Biochemist: The surface this minibinder covers on Staphylococcaceae dUTP diphosphatase is a patch of strands, loops and helix, where lysines and arginines mingle with nonpolar side chains.

The target is: MKLQYKLLTATAKEPTRAHSTDAGIDLFTDEEFTLASQEKRVIKTGVAIDIPEGYVGLLTGRSGISSKTDLVVTLGIIDSGYHGDIGINVKNDSLYRSYTIKQHMKLAQLLIVPIVTPYLTLVQEFDETTERNTKGFGSSGE

The starting binder is: MKIYELEDFKKILGEYVEEEMIPNYNDIADEVREYNRAALFESKNGEDYLMKVDGDKVIIEEL

A model of the two together, with the target as the first chain:
């Protein structure tokens, strides 16, 4: 499978996979910015990715960032057919410290995951043929 | 993780950044200390680093 991408700005850094077996595609910031204590921001990558139908892009942080800084990347869902600038949703979780993030920092990674998108069908009852159907105990919170 | 006095770190900035960037990173190091800020940056060798202050020291850590 090939994954097509575009650079939307003259300064965007091309996404990379550091090792061919890595699950994540590295994405880089396309701007320098400073996050004040507790500030949230969506940071542009300058990259658009053509995710094929039947797949989703999961945008998440890197373990080095999350374990060694107060920066938290909120998991992003990138749908098939989204061709806009991929943004990294980041929060500075520090109560005291601001963070300056230079341009082209490897702030996030993107995973391409196969999914199903079934139609939702309303029913009044489920089929009673399964053993797990209504055999719960007590006041289980149904 | 490495720990420096600020002025000692400034003397070795050339190990992390290109010579032409040293004045910019001197300013960043001063801002990190003055404003209790952290900075994330890429070194000349492609490694990502965290620079932050802790008390009177500057902490440098590869990410």
């Amino acid at each position: 499978m090939k994954l097509q991408y575009k650079l939307l700005t003259a300064t965007a850094k091309e996404p990379t996979r550091a090792h061919s077996t890595d699950a994540g595609i590295d994405l880089f910031t396309d701007e320098e910015f400073t996050l004040a204590s507790q500030e949230k921001r969506v940071i542009k990558t300058g990259v658009a990715i053509d995710i094929p139908e039947g797949y989703v892009g999961l945008l998440t942080g890197r373990s080095g960032i999350s374990s060694k800084t107060d920066l938290v990347v909120t998991l992003g869902i990138i749908d098939s057919g989204y061709h806009g600038d991929i943004g990294i949703n980041v929060k500075n979780d520090s109560l005291y410290r601001s963070y300056t993030i230079k341009q082209h920092m490897k702030l996030a990674q993107l995973l391409i995951v196969p999914i199903v998108t079934p139609y939702l069908t309303l029913v009044q009852e489920f089929d009673e043929t399964t053993e797990r159907n209504t055999k719960g105990f007590g006041s289980s919170g149904e | 993780m490495k720990i420096y006095e600020l002025e000692d770190f400034k003397k070795i900035l050339g190990e992390y950044v290109e010579e032409e960037m040293i004045p910019n990173y001197n300013d960043i190091a001063d801002e990190v200390r003055e404003y209790n800020r952290a900075a994330l940056f890429e070194s000349k060798n492609g490694e990502d680093y965290l620079m932050k202050v802790d008390g009177d020291k500057v902490i440098i850590e590869e990410l």

How do they fit together?

Structural biologist: Every structure and outcome here is computed, and none is measured. The binder's second strand pairs with the target, its Ala38 and Leu40 making backbone hydrogen bonds to target Ser98, Thr100 and Lys102. Its second helix and later strands add side-chain contacts. Each step changes the best binder so far, the parent.

Biochemist: Ile28, in the binder's second helix, rests against target Lys102. What does arginine in place of Ile28 do?

Structural biologist: Predicted affinity is lower, and no reliable binding arrangement emerges. Arginine may be repelled by the positively charged lysine.

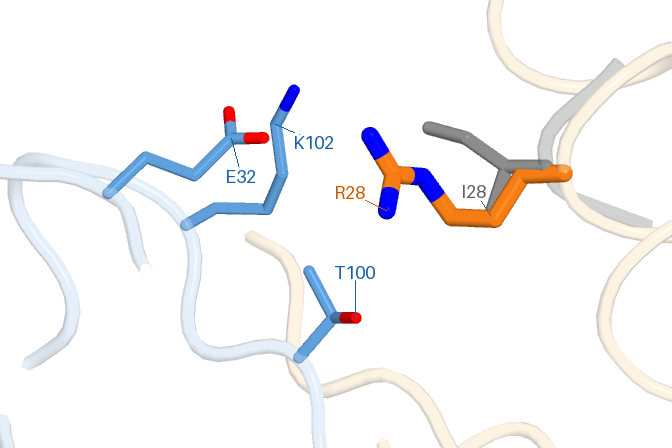
Arginine in place of Ile28 near target Glu32, Thr100 and Lys102, with the old side chain gray, the new one orange and target residues blue. The close-ups each come from a single predicted structure, whose polar contacts are dashed; the discussion ignores those that don't recur across predictions.

Biochemist: And leucine in place of Ile28, beside the same lysine?

Structural biologist: That scores above the start and becomes the parent. Leu28 lies against target Thr100 instead. Leucine generally suits helices better than isoleucine, and its shape may fit this spot better too.

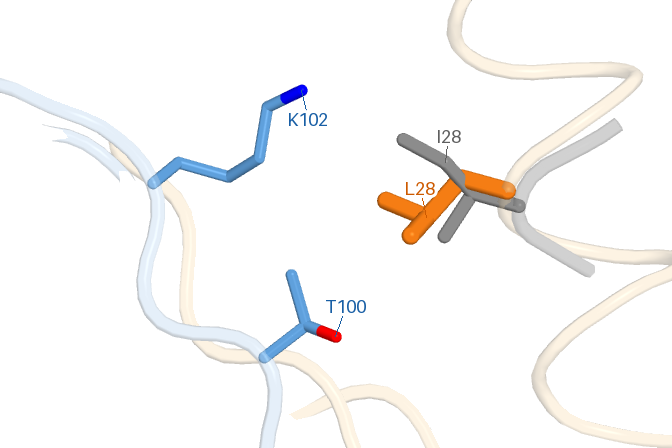
Leucine in place of Ile28, with target Thr100 and Lys102.

Biochemist: Tyr25, in that helix, also leans on target Lys102. What about leucine in place of Tyr25?

Structural biologist: It scores below the parent. Leu25 makes no lasting contact. Binder Gly46 gains a backbone hydrogen bond to target Lys106, but binder Asn24, Leu28 and Asn36 lose their respective contacts with target Lys102, Thr100 and Arg97. The ring probably helps seat the helix.

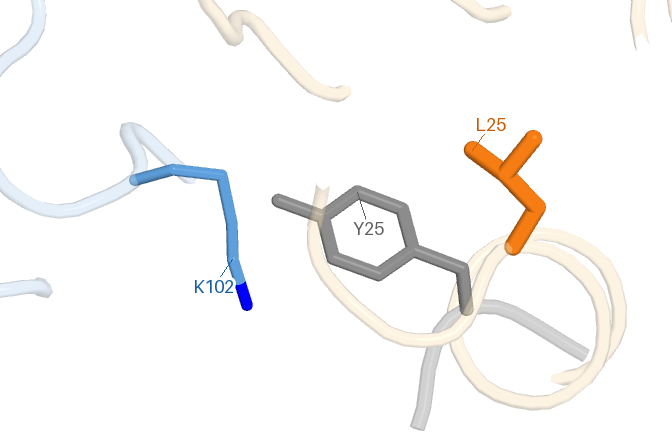
Leucine in place of Tyr25, with target Lys102.

Biochemist: On the binder's third strand, Asp48 forms a salt bridge with target Arg62 and touches Met105. How does phenylalanine in place of Asp48 fare?

Structural biologist: Predicted affinity is far lower. The ring meets target Phe28, Met105 and Lys106, but that packing apparently cannot make up for the lost charge pair.

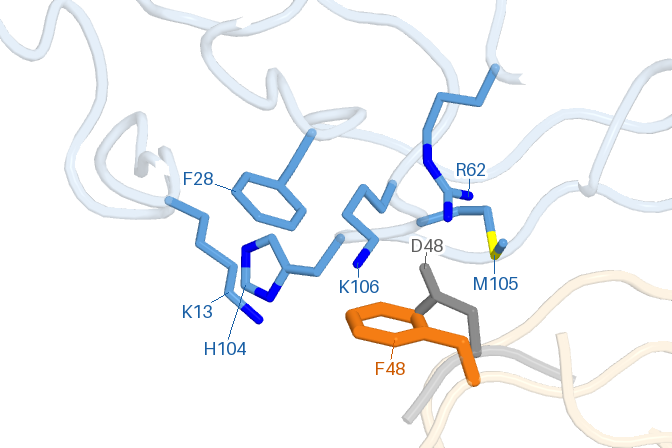
Phenylalanine in place of Asp48, with target Phe28, Arg62, Met105 and Lys106.

Biochemist: Binder loop residue Arg37 touches target Thr34 and Ser98, hydrogen-bonding to the serine. What follows from threonine in place of Arg37?

Structural biologist: Lower predicted affinity. Thr37 keeps the Ser98 interactions, and binder Leu40 picks up target Ile101, but the Thr34 contact goes. Arginine's reach may be what matters.

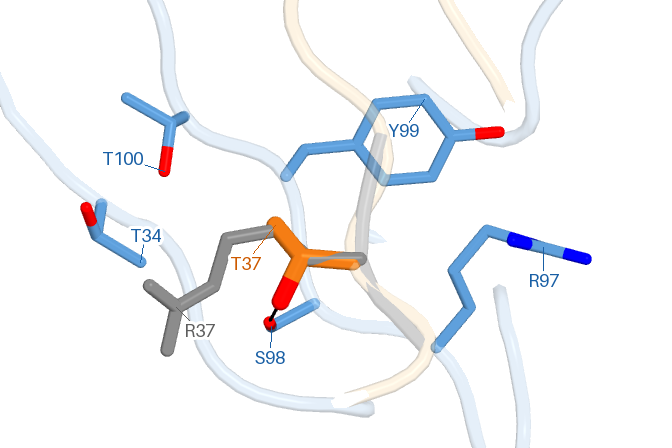
Threonine in place of Arg37, with target Thr34 and Ser98.

Biochemist: Back in the helix, against target Thr100, what about glutamine in place of Leu28?

Structural biologist: It scores about level with the parent, so leucine stays. Gln28 still touches Thr100 and adds a hydrogen bond to target Lys102, while binder Glu61 loses a salt bridge to target Lys68. Gain and loss may cancel.

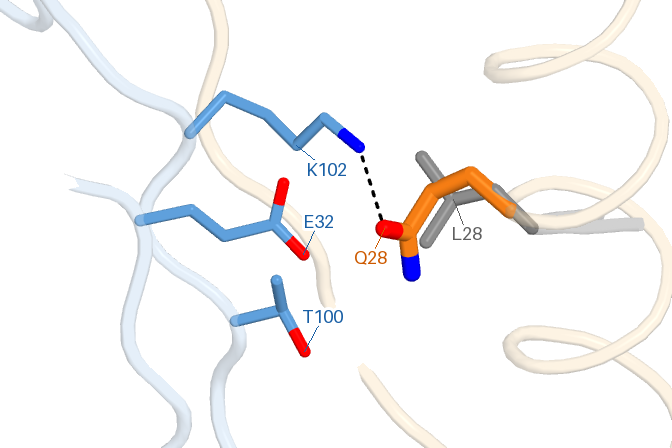
Glutamine in place of Leu28, with target Glu32, Thr100 and Lys102.

Biochemist: Leu40, on the pairing strand, nestles among target Leu71, Tyr99 and Met105. What happens with glutamate in place of Leu40?

Structural biologist: The variant scores far below the parent and cannot be placed reliably on the target. Burying a charge among those largely nonpolar side chains is probably too costly.

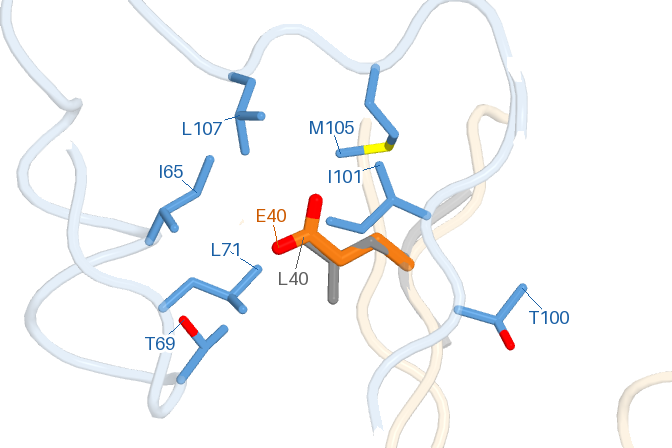
Glutamate in place of Leu40, overlaid on the parent's pose, with target Ile65, Leu71, Ile101 and Met105.

Biochemist: The next step combines tyrosine in place of Glu42, leucine in place of Asp48 and threonine in place of Leu50. The old strand residues form salt bridges with target Lys13 and Arg62 and touch target Thr69, respectively.

Structural biologist: Predicted affinity is much lower, with no dependable model of the complex. Removing both acids from a basic surface is a plausible cause, though this step cannot separate the substitutions.

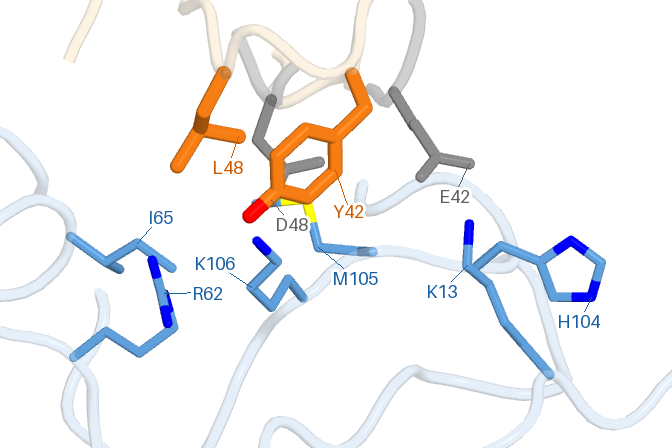
Tyrosine in place of Glu42 and leucine in place of Asp48, with target Lys13, Arg62 and Met105.

Biochemist: What about histidine in place of Arg37, tyrosine in place of Ala38 and asparagine in place of Leu40? That stretch runs along target Arg97 to Lys102, with Ala38 against Arg97 and Tyr99.

Structural biologist: Together they score far below the parent, and the binder's position becomes uncertain. A polar residue at 40 may again be the trouble, but either of the others could contribute.

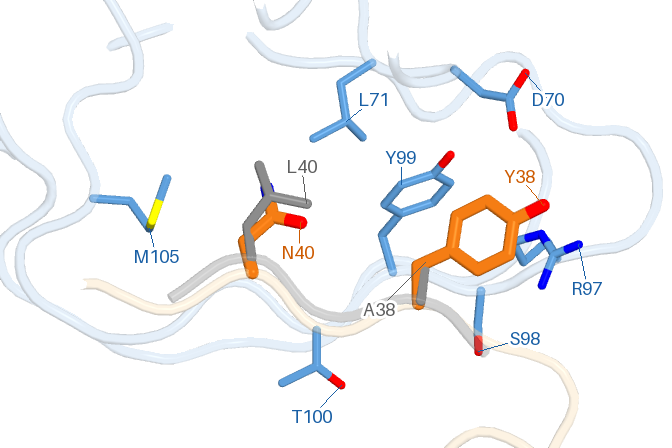
Asparagine in place of Leu40 and tyrosine in place of Ala38, overlaid on the parent's pose, with target Leu71, Arg97, Tyr99 and Met105.

Biochemist: Now take histidine in place of Leu28, valine in place of Asp48 and serine in place of Leu50. Their target partners in the parent include Thr100, Arg62 and Thr69, respectively.

Structural biologist: Predicted affinity is far lower, and no trustworthy arrangement appears. Giving up a salt bridge and nonpolar packing together may leave too little support around the pairing strand.

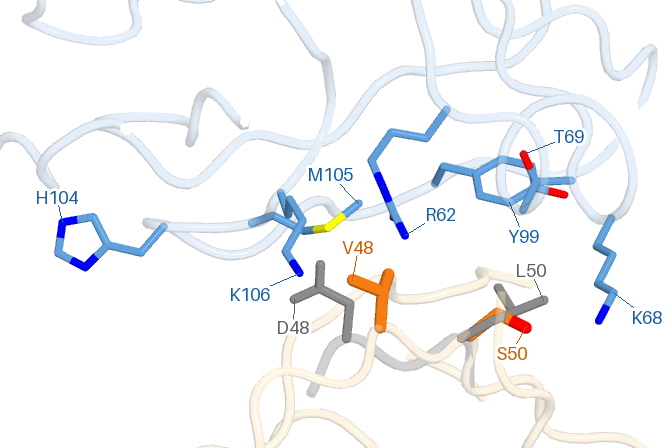
Valine in place of Asp48 and serine in place of Leu50, with target Arg62, Thr69 and Met105.

Biochemist: How about tryptophan in place of Leu28, at the contact with target Thr100?

Structural biologist: It scores far below the parent. Trp28 only grazes Thr100, binder Arg37 loses its packing against target Thr34 and Ser98, and binder Glu61 loses its bridge to target Lys68. The bulky ring seems to shift the binder.

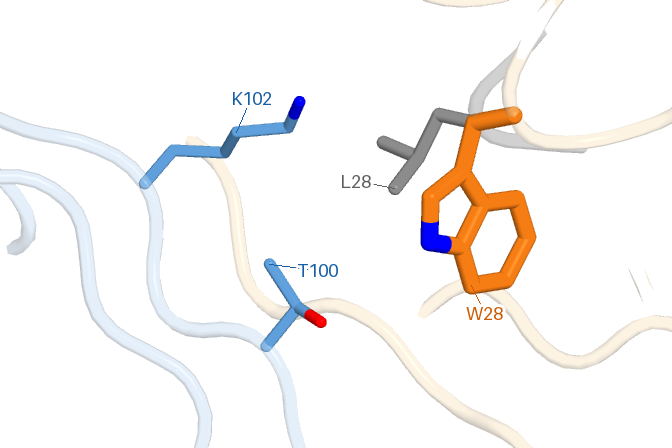
Tryptophan in place of Leu28, with target Thr100 and Lys102.

Biochemist: Consider serine in place of Arg37, leucine in place of Ala39 and tryptophan in place of Leu63. Arg37 touches target Thr34 and Ser98, Ala39 on the pairing strand brushes target Thr100, and terminal Leu63 meets target Lys68.

Structural biologist: Predicted affinity is lower. Trp63 spreads over target Arg62, Ile65, Lys68 and Thr69, and Leu39 reaches target Thr100 and Lys102. However, Ser37 makes little contact, and binder Asn24, Tyr25 and Leu28 lose theirs. The losses at the loop and helix may outweigh the new packing.

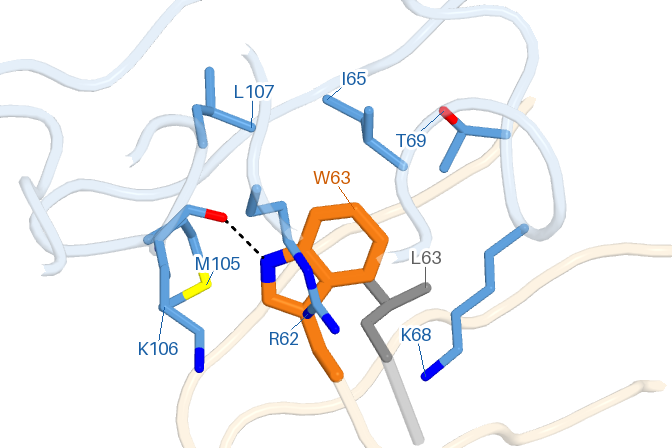
Tryptophan in place of Leu63, with target Arg62, Ile65, Lys68, Thr69 and Lys106.

Biochemist: Asn24, in the second helix, hydrogen-bonds to target Lys102. What does glutamate in place of Asn24 give?

Structural biologist: Higher predicted affinity, and a new parent. Glu24 forms a salt bridge with Lys102. That apparently outweighs having the like-charged target Glu32 nearby. Elsewhere, binder Lys52 gains contact with target Arg97, while binder Arg37 leaves target Thr34 and binder Glu61 loses its salt bridge.

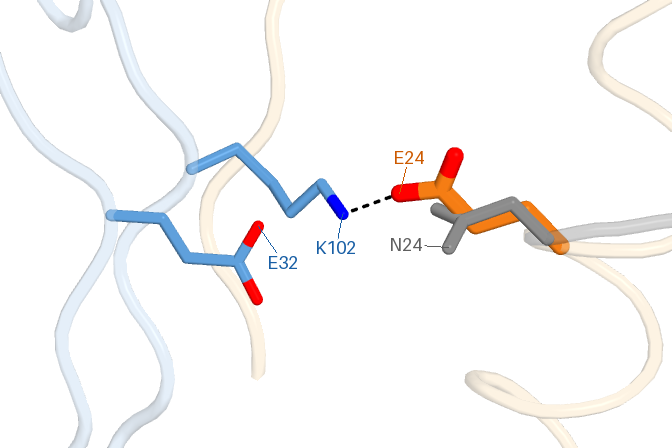
Glutamate in place of Asn24, with target Glu32 and Lys102.

Biochemist: And lysine in place of Tyr35, a residue in that helix with no consistent target contact?

Structural biologist: Predicted affinity is essentially unchanged, and tyrosine stays. Lysine finds no steady partner either, which probably explains the indifference.

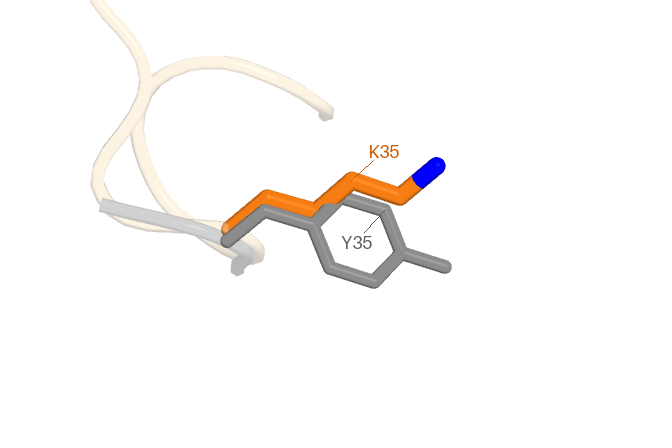
Lysine in place of Tyr35, with no target residue close enough to draw.

Biochemist: Lys52, on the third strand, now lies against target Arg97. What about serine in place of Lys52?

Structural biologist: The two designs score about the same, so the parent is kept. Ser52 hardly reaches Arg97, suggesting that the lysine's contact contributes little overall.

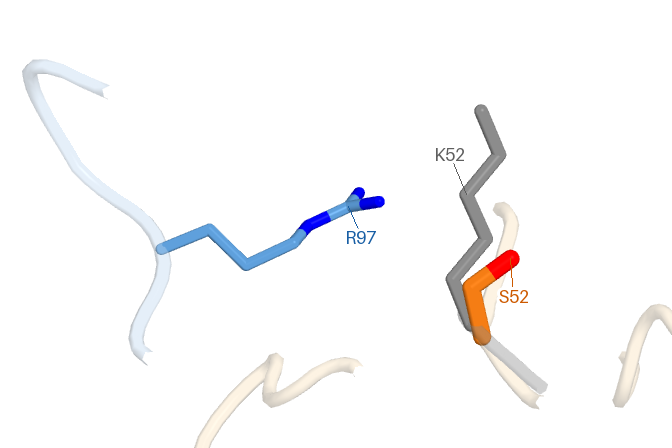
Serine in place of Lys52, with target Arg97.

Biochemist: Next come isoleucine in place of Asn26, glutamine in place of Ala38 and isoleucine in place of Ala39. Helical Asn26 has no steady partner, Ala38 touches target Arg97 and Tyr99, and Ala39 skims target Thr100.

Structural biologist: Predicted affinity holds about level, and none is carried forward. Ile26 makes no regular contact, Gln38 preserves the packing and backbone pairing, and Ile39 rests on target Thr100 and Lys102. Other contacts come and go. The strand evidently has room for these larger residues, at least in combination.

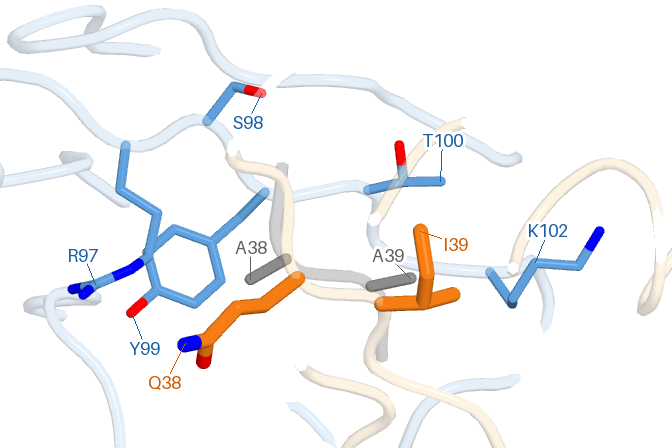
Glutamine in place of Ala38 and isoleucine in place of Ala39, with target Arg97, Tyr99, Thr100 and Lys102.

Biochemist: Phe41, on the same strand, sits against target Lys102. How does aspartate in place of Phe41 compare?

Structural biologist: It scores far below the parent, with no convincing placement on the target. An acid might seem suited to a lysine, but the ring probably supports the lysine's hydrocarbon stem and may stabilize the binder's own fold.

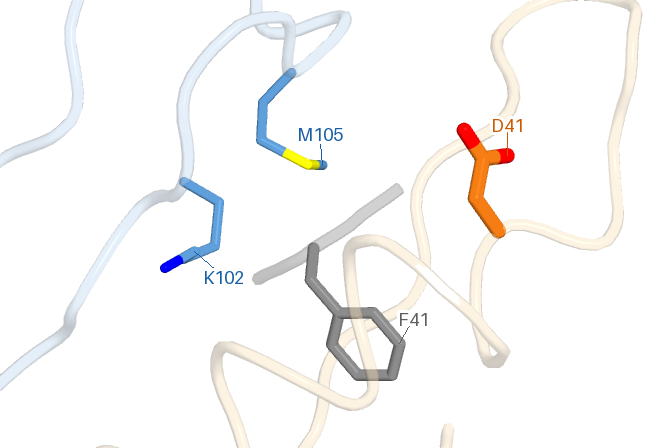
Aspartate in place of Phe41, overlaid on the parent's pose, with target Lys102 and Met105.

Biochemist: On the third strand, take glutamate in place of Asp48, leucine in place of Tyr49 and serine in place of Lys52. Asp48 engages target Arg62 and Met105, Tyr49 has no steady partner, and Lys52 touches target Arg97.

Structural biologist: This scores above the parent, and all three are carried forward. Glu48 keeps the salt bridge and Met105 contact and also reaches target Lys106. Leu49 has no lasting contact, Ser52 just brushes Arg97, and binder Arg37 regains target Thr34. Since Ser52 alone is neutral, the longer acid is a plausible contributor, but its effect cannot be separated from Leu49's.

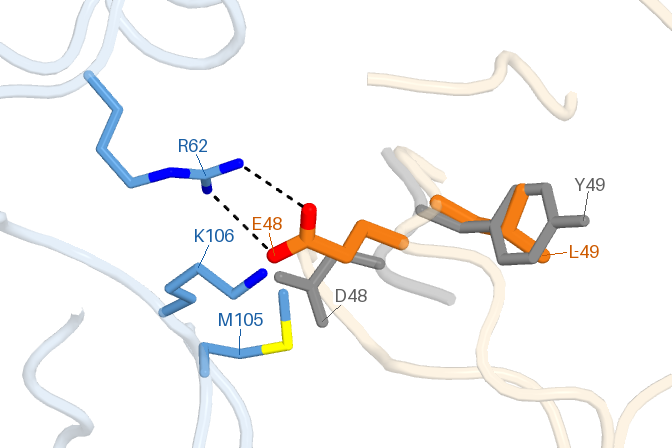
Glutamate in place of Asp48 and leucine in place of Tyr49, with target Arg62, Met105 and Lys106.

Biochemist: What about asparagine in place of Ala39, which only grazes target Thr100?

Structural biologist: Predicted affinity is far lower. Asn39 also scarcely meets Thr100; binder Leu28 loses that threonine, while binder Asn36 and Arg37 gain contacts. These shifts do not readily explain so large a drop, though asparagine's poor fit to strands may contribute.

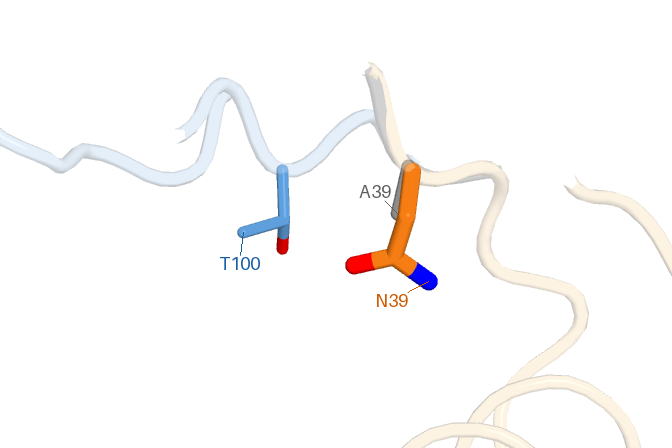
Asparagine in place of Ala39, with target Thr100.

Biochemist: Which design comes out best overall?

Structural biologist: The one carrying Glu24, Leu28, Glu48, Leu49 and Ser52. It scores far above the start, and its interface is confidently predicted.

Its sequence is: MKIYELEDFKKILGEYVEEEMIPEYNDLADEVREYNRAALFESKNGEELLMSVDGDKVIIEEL

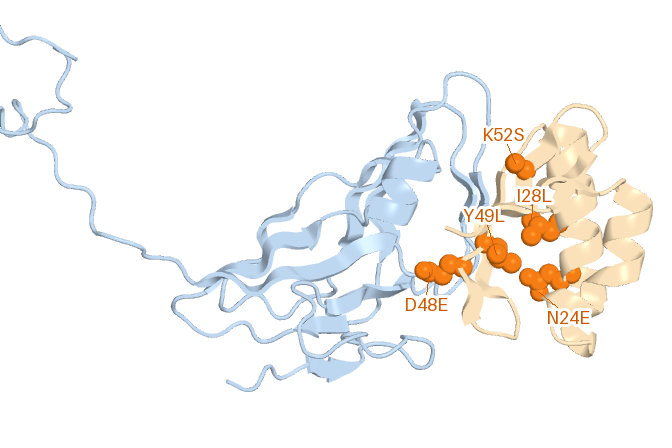
The whole final complex, with the target pale blue, the binder pale orange and side chains that differ from the start as orange spheres.

Biochemist: So what does this target want from a binder?

Structural biologist: The predictions favor a strand paired through binder positions 38 and 40, with leucine at 40 tucked among target Ile65, Leu71, Tyr99, Ile101 and Met105. Around target Lys102, they favor aromatic rings at binder 25 and 41 and an acid at 24. They also favor an acid at binder 48 facing target Arg62, arginine at binder 37 along target Ser98, and leucine or glutamine at binder 28 against target Thr100. Binder Leu50 covers target Thr69, though its role is never isolated, and binder positions 35 and 52 appear tolerant.

They disfavor a charged or polar residue at binder 40, aspartate at 41, asparagine at 39, arginine or tryptophan at 28, and trading the acid at 48 for nonpolar bulk. Extra packing is not predicted to pay when it comes at the expense of the helix and loop contacts.